The target is a bacterial SGNH hydrolase-type esterase domain-containing protein.

Target sequence: MLFVGDSITDFFGRAGRGRDVWMRDFAPLKAANFGISGDTTQDVLWRMRNGELAGFQAKLIILMLGTNNIGRNANADIAAGNAAIVAEFRKRQPQAKVLLLGVFPRGADPASPARAAIREINAELAKLADGTSVHYLDIASAFLDGEGKLRDGAMVDGLHPGPAGYAMWSDAIRSTVWRLMK

Starting minibinder: MTEEEILEVLIEDARGGAEYLGLSEEELEKITKELYEKNKKKIEEFYDKSKGNIKDVIALFRAFLFSYLQNQ

Modelled complex:
Amino acid sequence: MLFVGDSITDFFGRAGRGRDVWMRDFAPLKAANFGISGDTTQDVLWRMRNGELAGFQAKLIILMLGTNNIGRNANADIAAGNAAIVAEFRKRQPQAKVLLLGVFPRGADPASPARAAIREINAELAKLADGTSVHYLDIASAFLDGEGKLRDGAMVDGLHPGPAGYAMWSDAIRSTVWRLMK
Amino acid sequence: MTEEEILEVLIEDARGGAEYLGLSEEELEKITKELYEKNKKKIEEFYDKSKGNIKDVIALFRAFLFSYLQNQ
Repeated sequence: MLFVGDSITDFFGRAGRGRDVWMRDFAPLKAANFGISGDTTQDVLWRMRNGELAGFQAKLIILMLGTNNIGRNANADIAAGNAAIVAEFRKRQPQAKVLLLGVFPRGADPASPARAAIREINAELAKLADGTSVHYLDIASAFLDGEGKLRDGAMVDGLHPGPAGYAMWSDAIRSTVWRLMK
Repeated sequence: MTEEEILEVLIEDARGGAEYLGLSEEELEKITKELYEKNKKKIEEFYDKSKGNIKDVIALFRAFLFSYLQNQ
């Protein structure tokens, strides 16, 4: 089982962030954390094409990526970057299931340009699911209240989950992970 | 970066994962040094391909560590 992404994924292993949840829920599954802080879709795609997927076999690859591209690249290009990465997973790890997550909500204001960009990107990401090898899940509602604002403790700075946020993440994907790890 | 500097960065990144890998920091450092020496040529080639991007070398090395642990 493999997590791929940016700082949000990287911090799943960090004390005071996701480490307690990781130790409880993902360490028993022998999960590896391939999150690298600051990564864009271009950074991840380059690594995947240049050897990072060699020498092992994963049953499940979980991808959450694109927030570092917002405001730097067109939303369609961010979605295309994720599509290219998913294609690379399928090429290099053909026996792995892919769980593509929608980009997580950021900022308190549901009407912000960042929230609008995320909705547009996620609408395109959802189209990548094929129901067999590639699965899509948007867990944004796990982090949001009924008004679309961030729940207390979900994101410590409006972007990076706190300990409660990583627990919300794990809870939101648990049944899907169980099904896909079979 | 020198070879010694690269290795120190890889050990430090691996230490962040020692607890959830079920290894002591000493065991993880030893494994990191052994994997570095075994894969030194590949690491040097990758460092050059990445135009000296240490983040890409860290990412590649996490894959070496995962491969090693999967084959124990």

Everything said here about binding, structures and outcomes alike, comes from computational prediction rather than measurement.

What does Y20V + Q70N do to the starting design? The binder's Tyr20, in helix 1, rests against target Trp22 and Met23, while its Gln70, in helix 3, meets target Phe56 and hydrogen-bonds to the Gln57 backbone. The variant underperforms in silico, leaving the starting design as the incumbent. Val20 keeps both neighbours, but Asn70 only grazes target Lys30, suggesting that the shorter amide cannot reach its old partners.

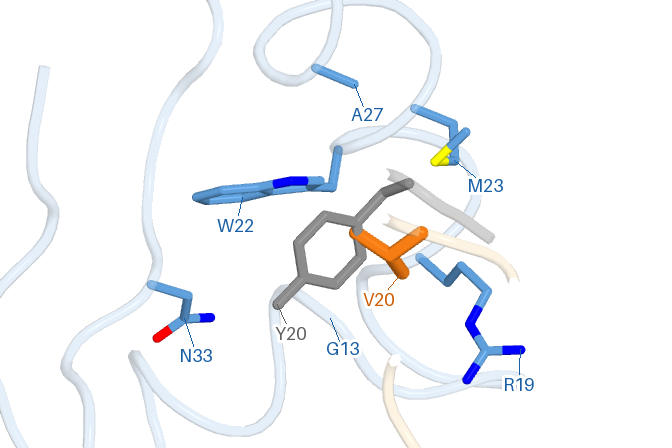
Y20V, with the old side chain in gray, the new one in orange, and target residues including Arg19, Trp22 and Met23 in blue. The close-ups each come from a single predicted structure, whose polar contacts are dashed; the description keeps to bonds found in a majority of the models.

How does E19Y + S50L fare? Binder Glu19 forms a salt bridge with target Arg19 and touches Met23, and binder Ser50, in helix 2, lies against target Trp46. The pair is inferior by the score and is dropped. Leu50 still meets the tryptophan, but Tyr19 finds no steady partner, and several other contacts slip. Losing the charge pair may contribute.

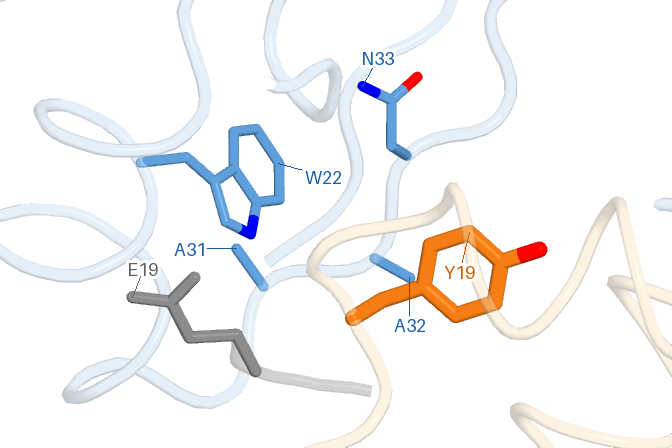
E19Y near target Trp22, Ala32 and Asn33, with the old binder laid onto the new pose.

What about K55I + A59M, both in helix 3? Binder Lys55 touches target Ile36, and binder Ala59 sits against target Ile36 and Arg47. These substitutions are predicted to weaken binding greatly, so neither is kept. The binder can no longer be placed reliably on the target. Methionine may be too long for the space alanine occupies, though there are no contacts to confirm it.

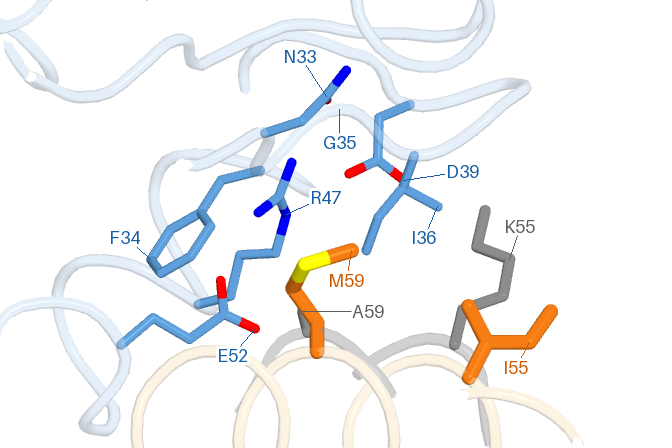
A59M and K55I beside target Phe34, Ile36, Arg47 and Glu52.

Does A63S + F66N change the picture? In helix 3, Ala63 contacts target Phe34 and Glu52, and Phe66 nestles among target Ala32, Phe34 and Phe56. In silico, the variant underperforms the incumbent. Both new residues keep those neighbours, and Ser63 adds hydrogen bonds to the target backbone at Glu52 and Ala54. Burying polar groups on this largely hydrophobic patch probably costs more than the new bonds repay.

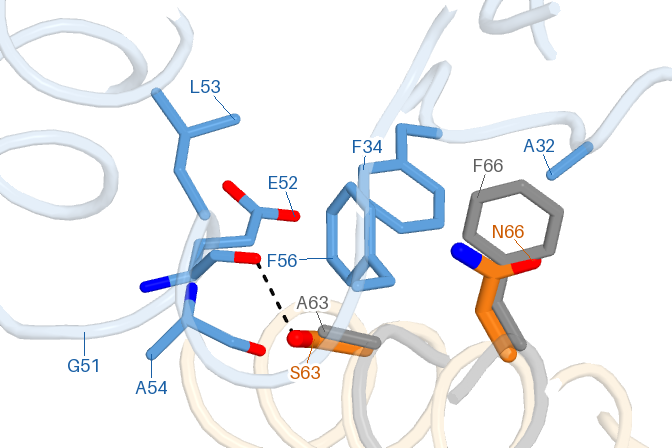
A63S and F66N with target Ala32, Phe34, Glu52 and Phe56.

And A63V + F66I, at the same binder positions facing target Phe34 and its neighbours? This variant is far inferior by the score and is set aside. No dependable binding arrangement emerges, so any explanation is tentative. Valine and isoleucine both branch close to the backbone, which suits a helix less well and may fit poorly where a methyl group and a flat ring sat.

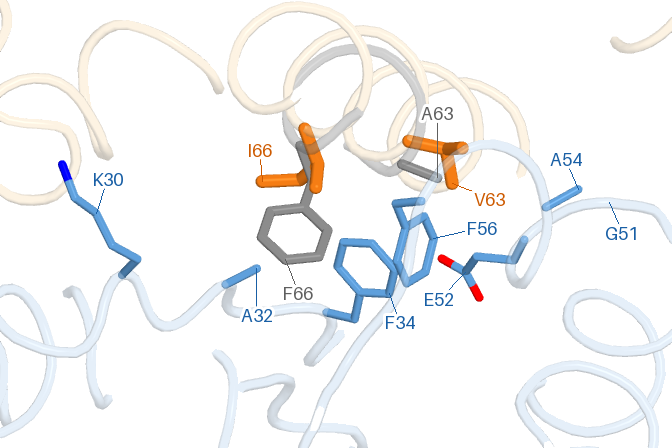
F66I and A63V among target Ala32, Phe34, Glu52 and Phe56.

What follows from D56N + A59I? In helix 3, Asp56 lies against target Trp46 and Arg47, and Ala59 against target Ile36 and Arg47. The pair is predicted to weaken binding, and the incumbent stays. Asn56 makes only glancing contacts, Ile59 meets target Phe34, Ile36 and Glu52, and binder Arg62 loses its salt bridge to target Asp10. Extra bulk at position 59 may be nudging the helix out of place.

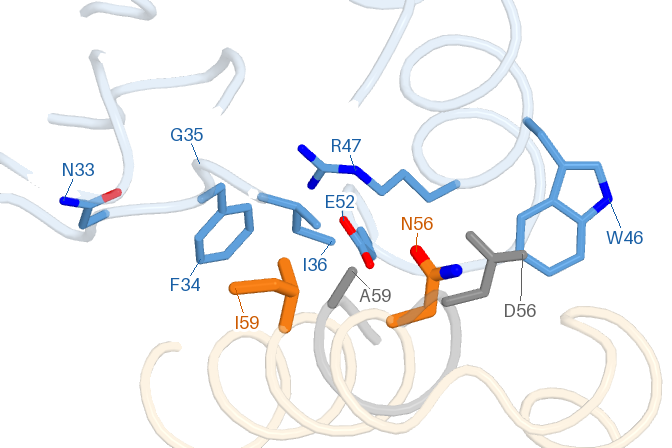
A59I and D56N near target Ile36, Trp46, Arg47 and Glu52.

How does the design respond to K49L + S67K? Lys49, in helix 2, leans on target Trp46, and Ser67, in helix 3, touches target Gly55 and hydrogen-bonds to its backbone. The variant underperforms badly in silico and is discarded. Its placement is too uncertain to read contacts from, although a long lysine could plausibly crowd a spot so close to the target backbone.

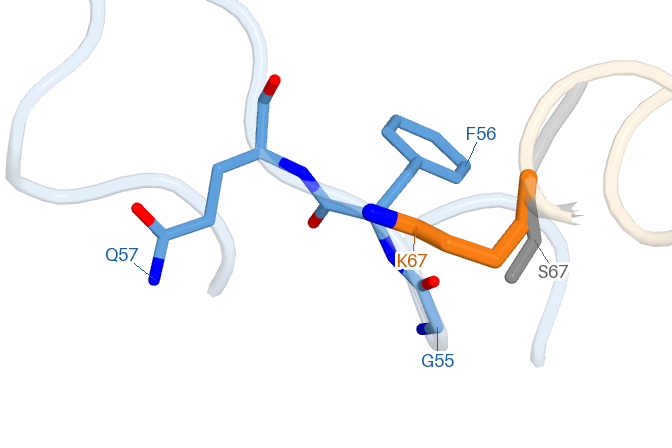
S67K beside target Gly55, Phe56 and Gln57, with the variant laid onto the earlier design's pose.

What is the effect of D56A + R62K? Binder Asp56 contacts target Trp46 and Arg47. Further along helix 3, Arg62 forms a salt bridge with target Asp10, hydrogen-bonds to the target backbone at Asn33 and Gly35, and rests on Phe34. The substitutions are predicted to weaken binding sharply and are not retained. Ala56 scarcely reaches the target, and Lys62 keeps only Asn33 and Phe34. Lysine cannot match arginine's spread of hydrogen bonds, but either substitution could be responsible.

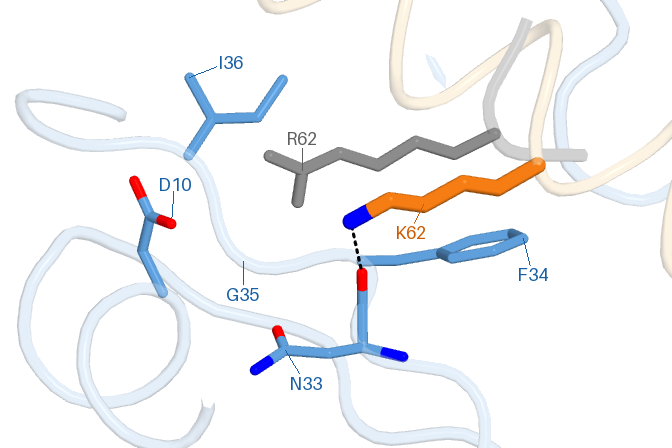
R62K with target Asp10, Asn33, Phe34 and Gly35.

Where does G16E + F46I lead? Gly16, in helix 1, hydrogen-bonds through its backbone to target Arg19, and Phe46, in helix 2, touches target Trp46 and Asn50. The variant is far superior by the score and becomes the incumbent. Both positions keep their contacts, while others appear: binder Lys49 hydrogen-bonds to target Asn50, binder Leu60 reaches target Gly51, and binder Phe66 reaches target Leu2. Replacing a flexible glycine may steady helix 1, and isoleucine may let helix 2 settle closer, but their shares cannot be separated.

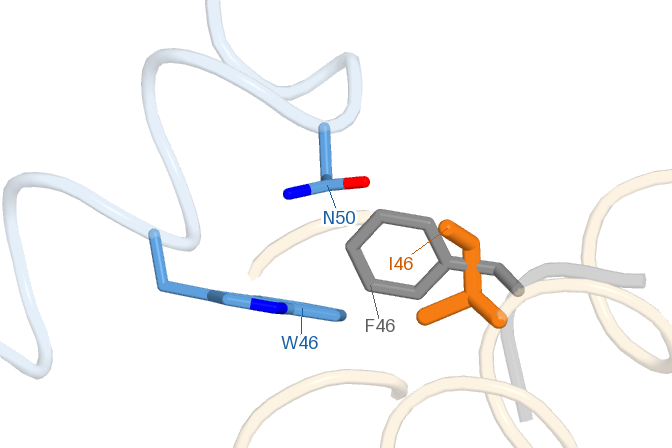
F46I against target Trp46 and Asn50.

What does Y20W + K49Y do to this new incumbent? Binder Tyr20 contacts target Trp22 and Met23, and binder Lys49 now engages both target Trp46 and Asn50. The variant underperforms by a wide margin in silico and is dropped. Trp20 adds a contact with target Ala32, but Tyr49 lacks the Asn50 hydrogen bond, and binder Glu19 loses its salt bridge. The bulky rings may disturb how both helices sit.

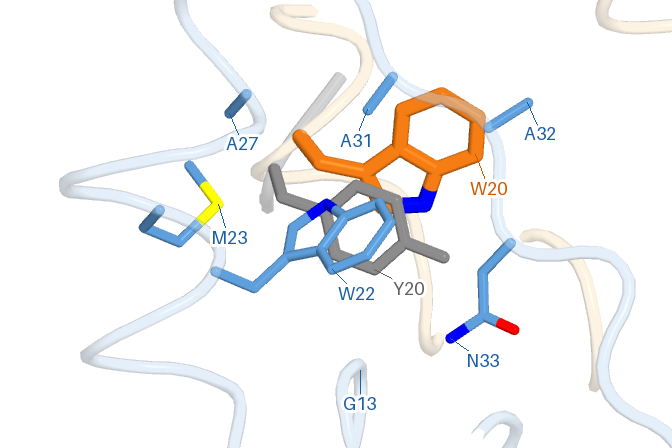
Y20W among target Trp22, Met23 and Ala32.

How about E19D + R62T? Binder Glu19 pairs with target Arg19 and touches Met23, while binder Arg62 ties target Asp10 to the stretch from Asn33 to Gly35. By the score, the result is far inferior, so the incumbent holds. Asp19 keeps its salt bridge but loses Met23, and Thr62 retains only Phe34. The vanished polar network at position 62 seems the likelier cause, since threonine is too short to span it.

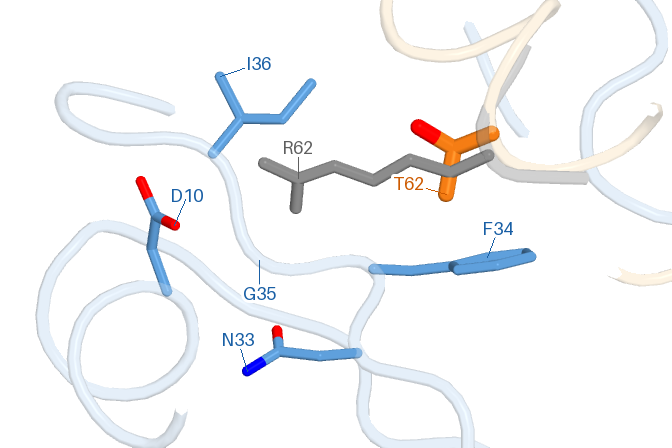
R62T near target Asp10, Asn33, Phe34 and Gly35.

What happens with E16R + K55M? The backbone of binder Glu16 bonds to target Arg19, and binder Lys55 touches target Ile36 and now bonds to the Ser37 backbone. Predicted binding is essentially unchanged, and the pair is not adopted. Arg16 only brushes the target, Met55 keeps Ile36, and binder Asp56 gains a salt bridge to target Arg47. Gains and losses may simply cancel.

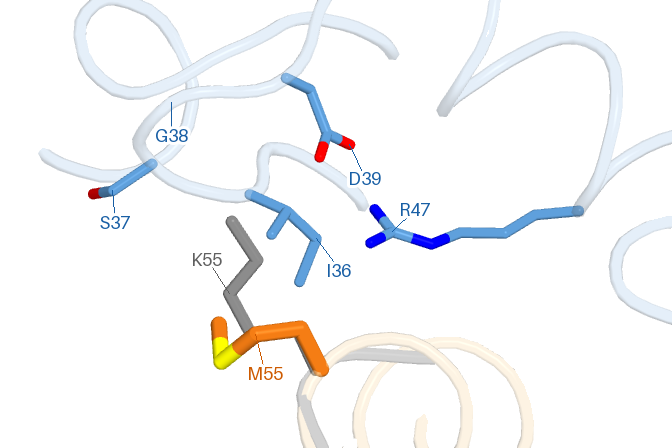
K55M beside target Ile36, Ser37 and Arg47.

How does E19M + S67A compare? Binder Glu19 supplies a salt bridge to target Arg19, and binder Ser67 a hydrogen bond to target Gly55. The variant is about level by the score, which leaves the incumbent in place. Both polar links disappear, but Met19 still touches target Met23, and Ala67 fits against target Gly55 and Phe56. Nonpolar contact apparently can stand in for those bonds.

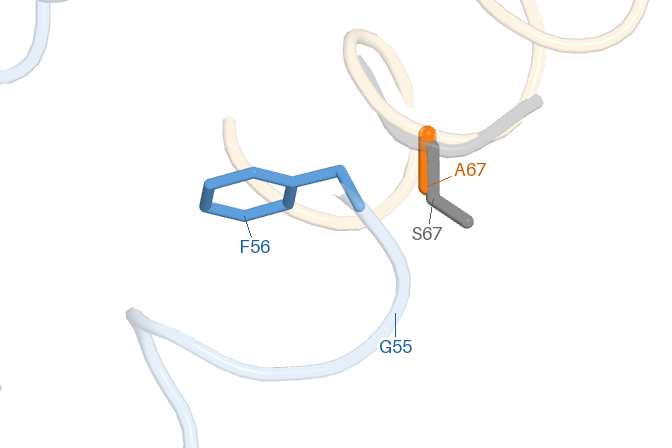
S67A with target Gly55 and Phe56.

What comes of Y20V + A59L? Binder Tyr20 lies on target Trp22 and Met23, and binder Ala59 on target Ile36 and Arg47. The combination is predicted to weaken binding substantially and is rejected. Val20 trades Trp22 for target Arg19, while Leu59 adds target Phe34 and Glu52. Those extra contacts may reflect crowding, though the missing aromatic ring could matter too.

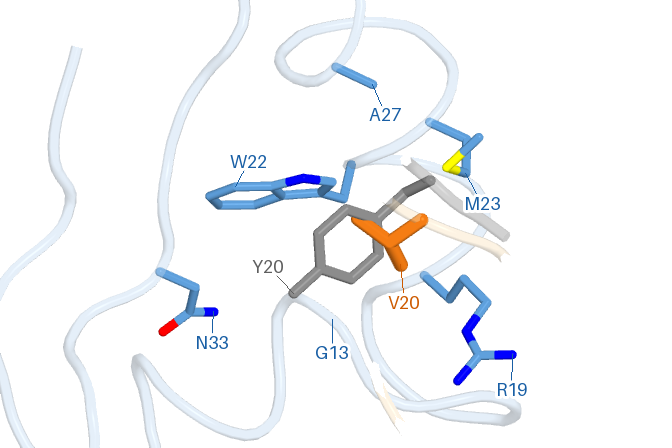
Y20V near target Arg19, Trp22 and Met23.

And G17S + R62K? Gly17, in helix 1, has no steady target partner, whereas binder Arg62 holds target Asp10 and the backbone around Phe34. The variant performs about the same in silico and is not carried forward. Ser17 stays off the interface, and Lys62 bonds to target Asn33 and touches Phe34 and Ile36, without the salt bridge. Lysine is evidently tolerable here, so the earlier drop with D56A + R62K may owe more to D56A or to that background, unless Ser17 is masking a cost.

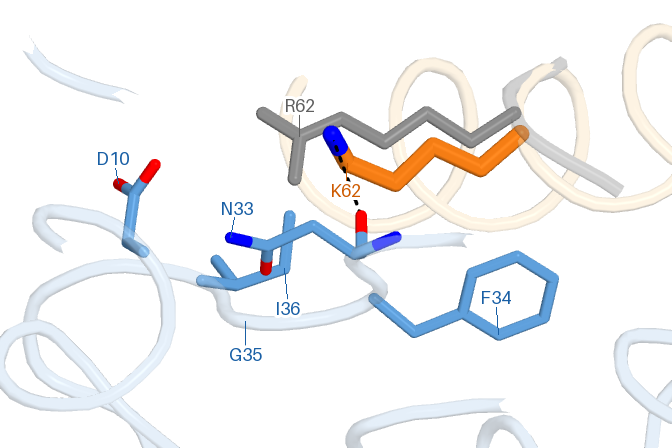
R62K beside target Asp10, Asn33, Phe34 and Ile36.

What does R15L + G17S bring? Both Arg15 and Gly17 sit in the binder's helix 1, and neither consistently touches the target. The variant outperforms the incumbent in silico and replaces it. Leu15 and Ser17 make no steady target contact either, but binder Glu16 gains a salt bridge to target Arg19, and binder Tyr20 reaches target Gly13. The effect looks indirect, perhaps through a firmer or slightly repositioned helix, and neither substitution is tested alone.

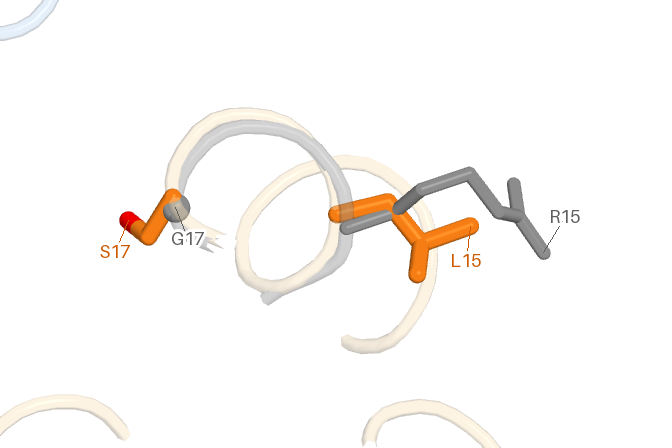
R15L and G17S, with no target residue near enough to be drawn.

The best design overall carries R15L + G16E + G17S + F46I. It is far superior to the start by the score, and its interface is predicted with confidence.

Final sequence: MTEEEILEVLIEDALESAEYLGLSEEELEKITKELYEKNKKKIEEIYDKSKGNIKDVIALFRAFLFSYLQNQ

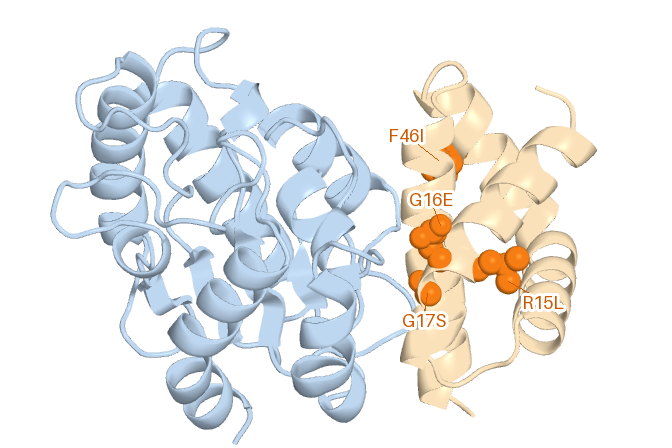
The final complex, with the target in pale blue, the binder in pale orange, and side chains that differ from the start as orange spheres.

The predictions favor a binder whose helix 3 carries most of the interface, across target Phe34, Ile36 and Phe56. They prefer small alanines at binder positions 59 and 63, an aromatic Phe66, and a long, positively charged side chain at 62. Arginine there reaches both target Asp10 and the nearby backbone, though lysine can serve in some settings. Binder Asp56 and Gln70 look worth keeping, and position 67 accepts serine or alanine.

On the flanks, the predictions favor binder Ile46 and Lys49 against target Trp46 and Asn50, and binder Tyr20 against target Trp22. Helix 1 does best with Leu15 and with its glycines at 16 and 17 replaced. Its Glu16 and Glu19 complement target Arg19, although neither charge appears indispensable.

The changes to avoid are added bulk at binder position 59, polar or beta-branched residues at 63 and 66, a short side chain at 62, a long one at 67, and large new rings at 20 and 49. Because every variant pairs two substitutions, these preferences for single positions remain inferences.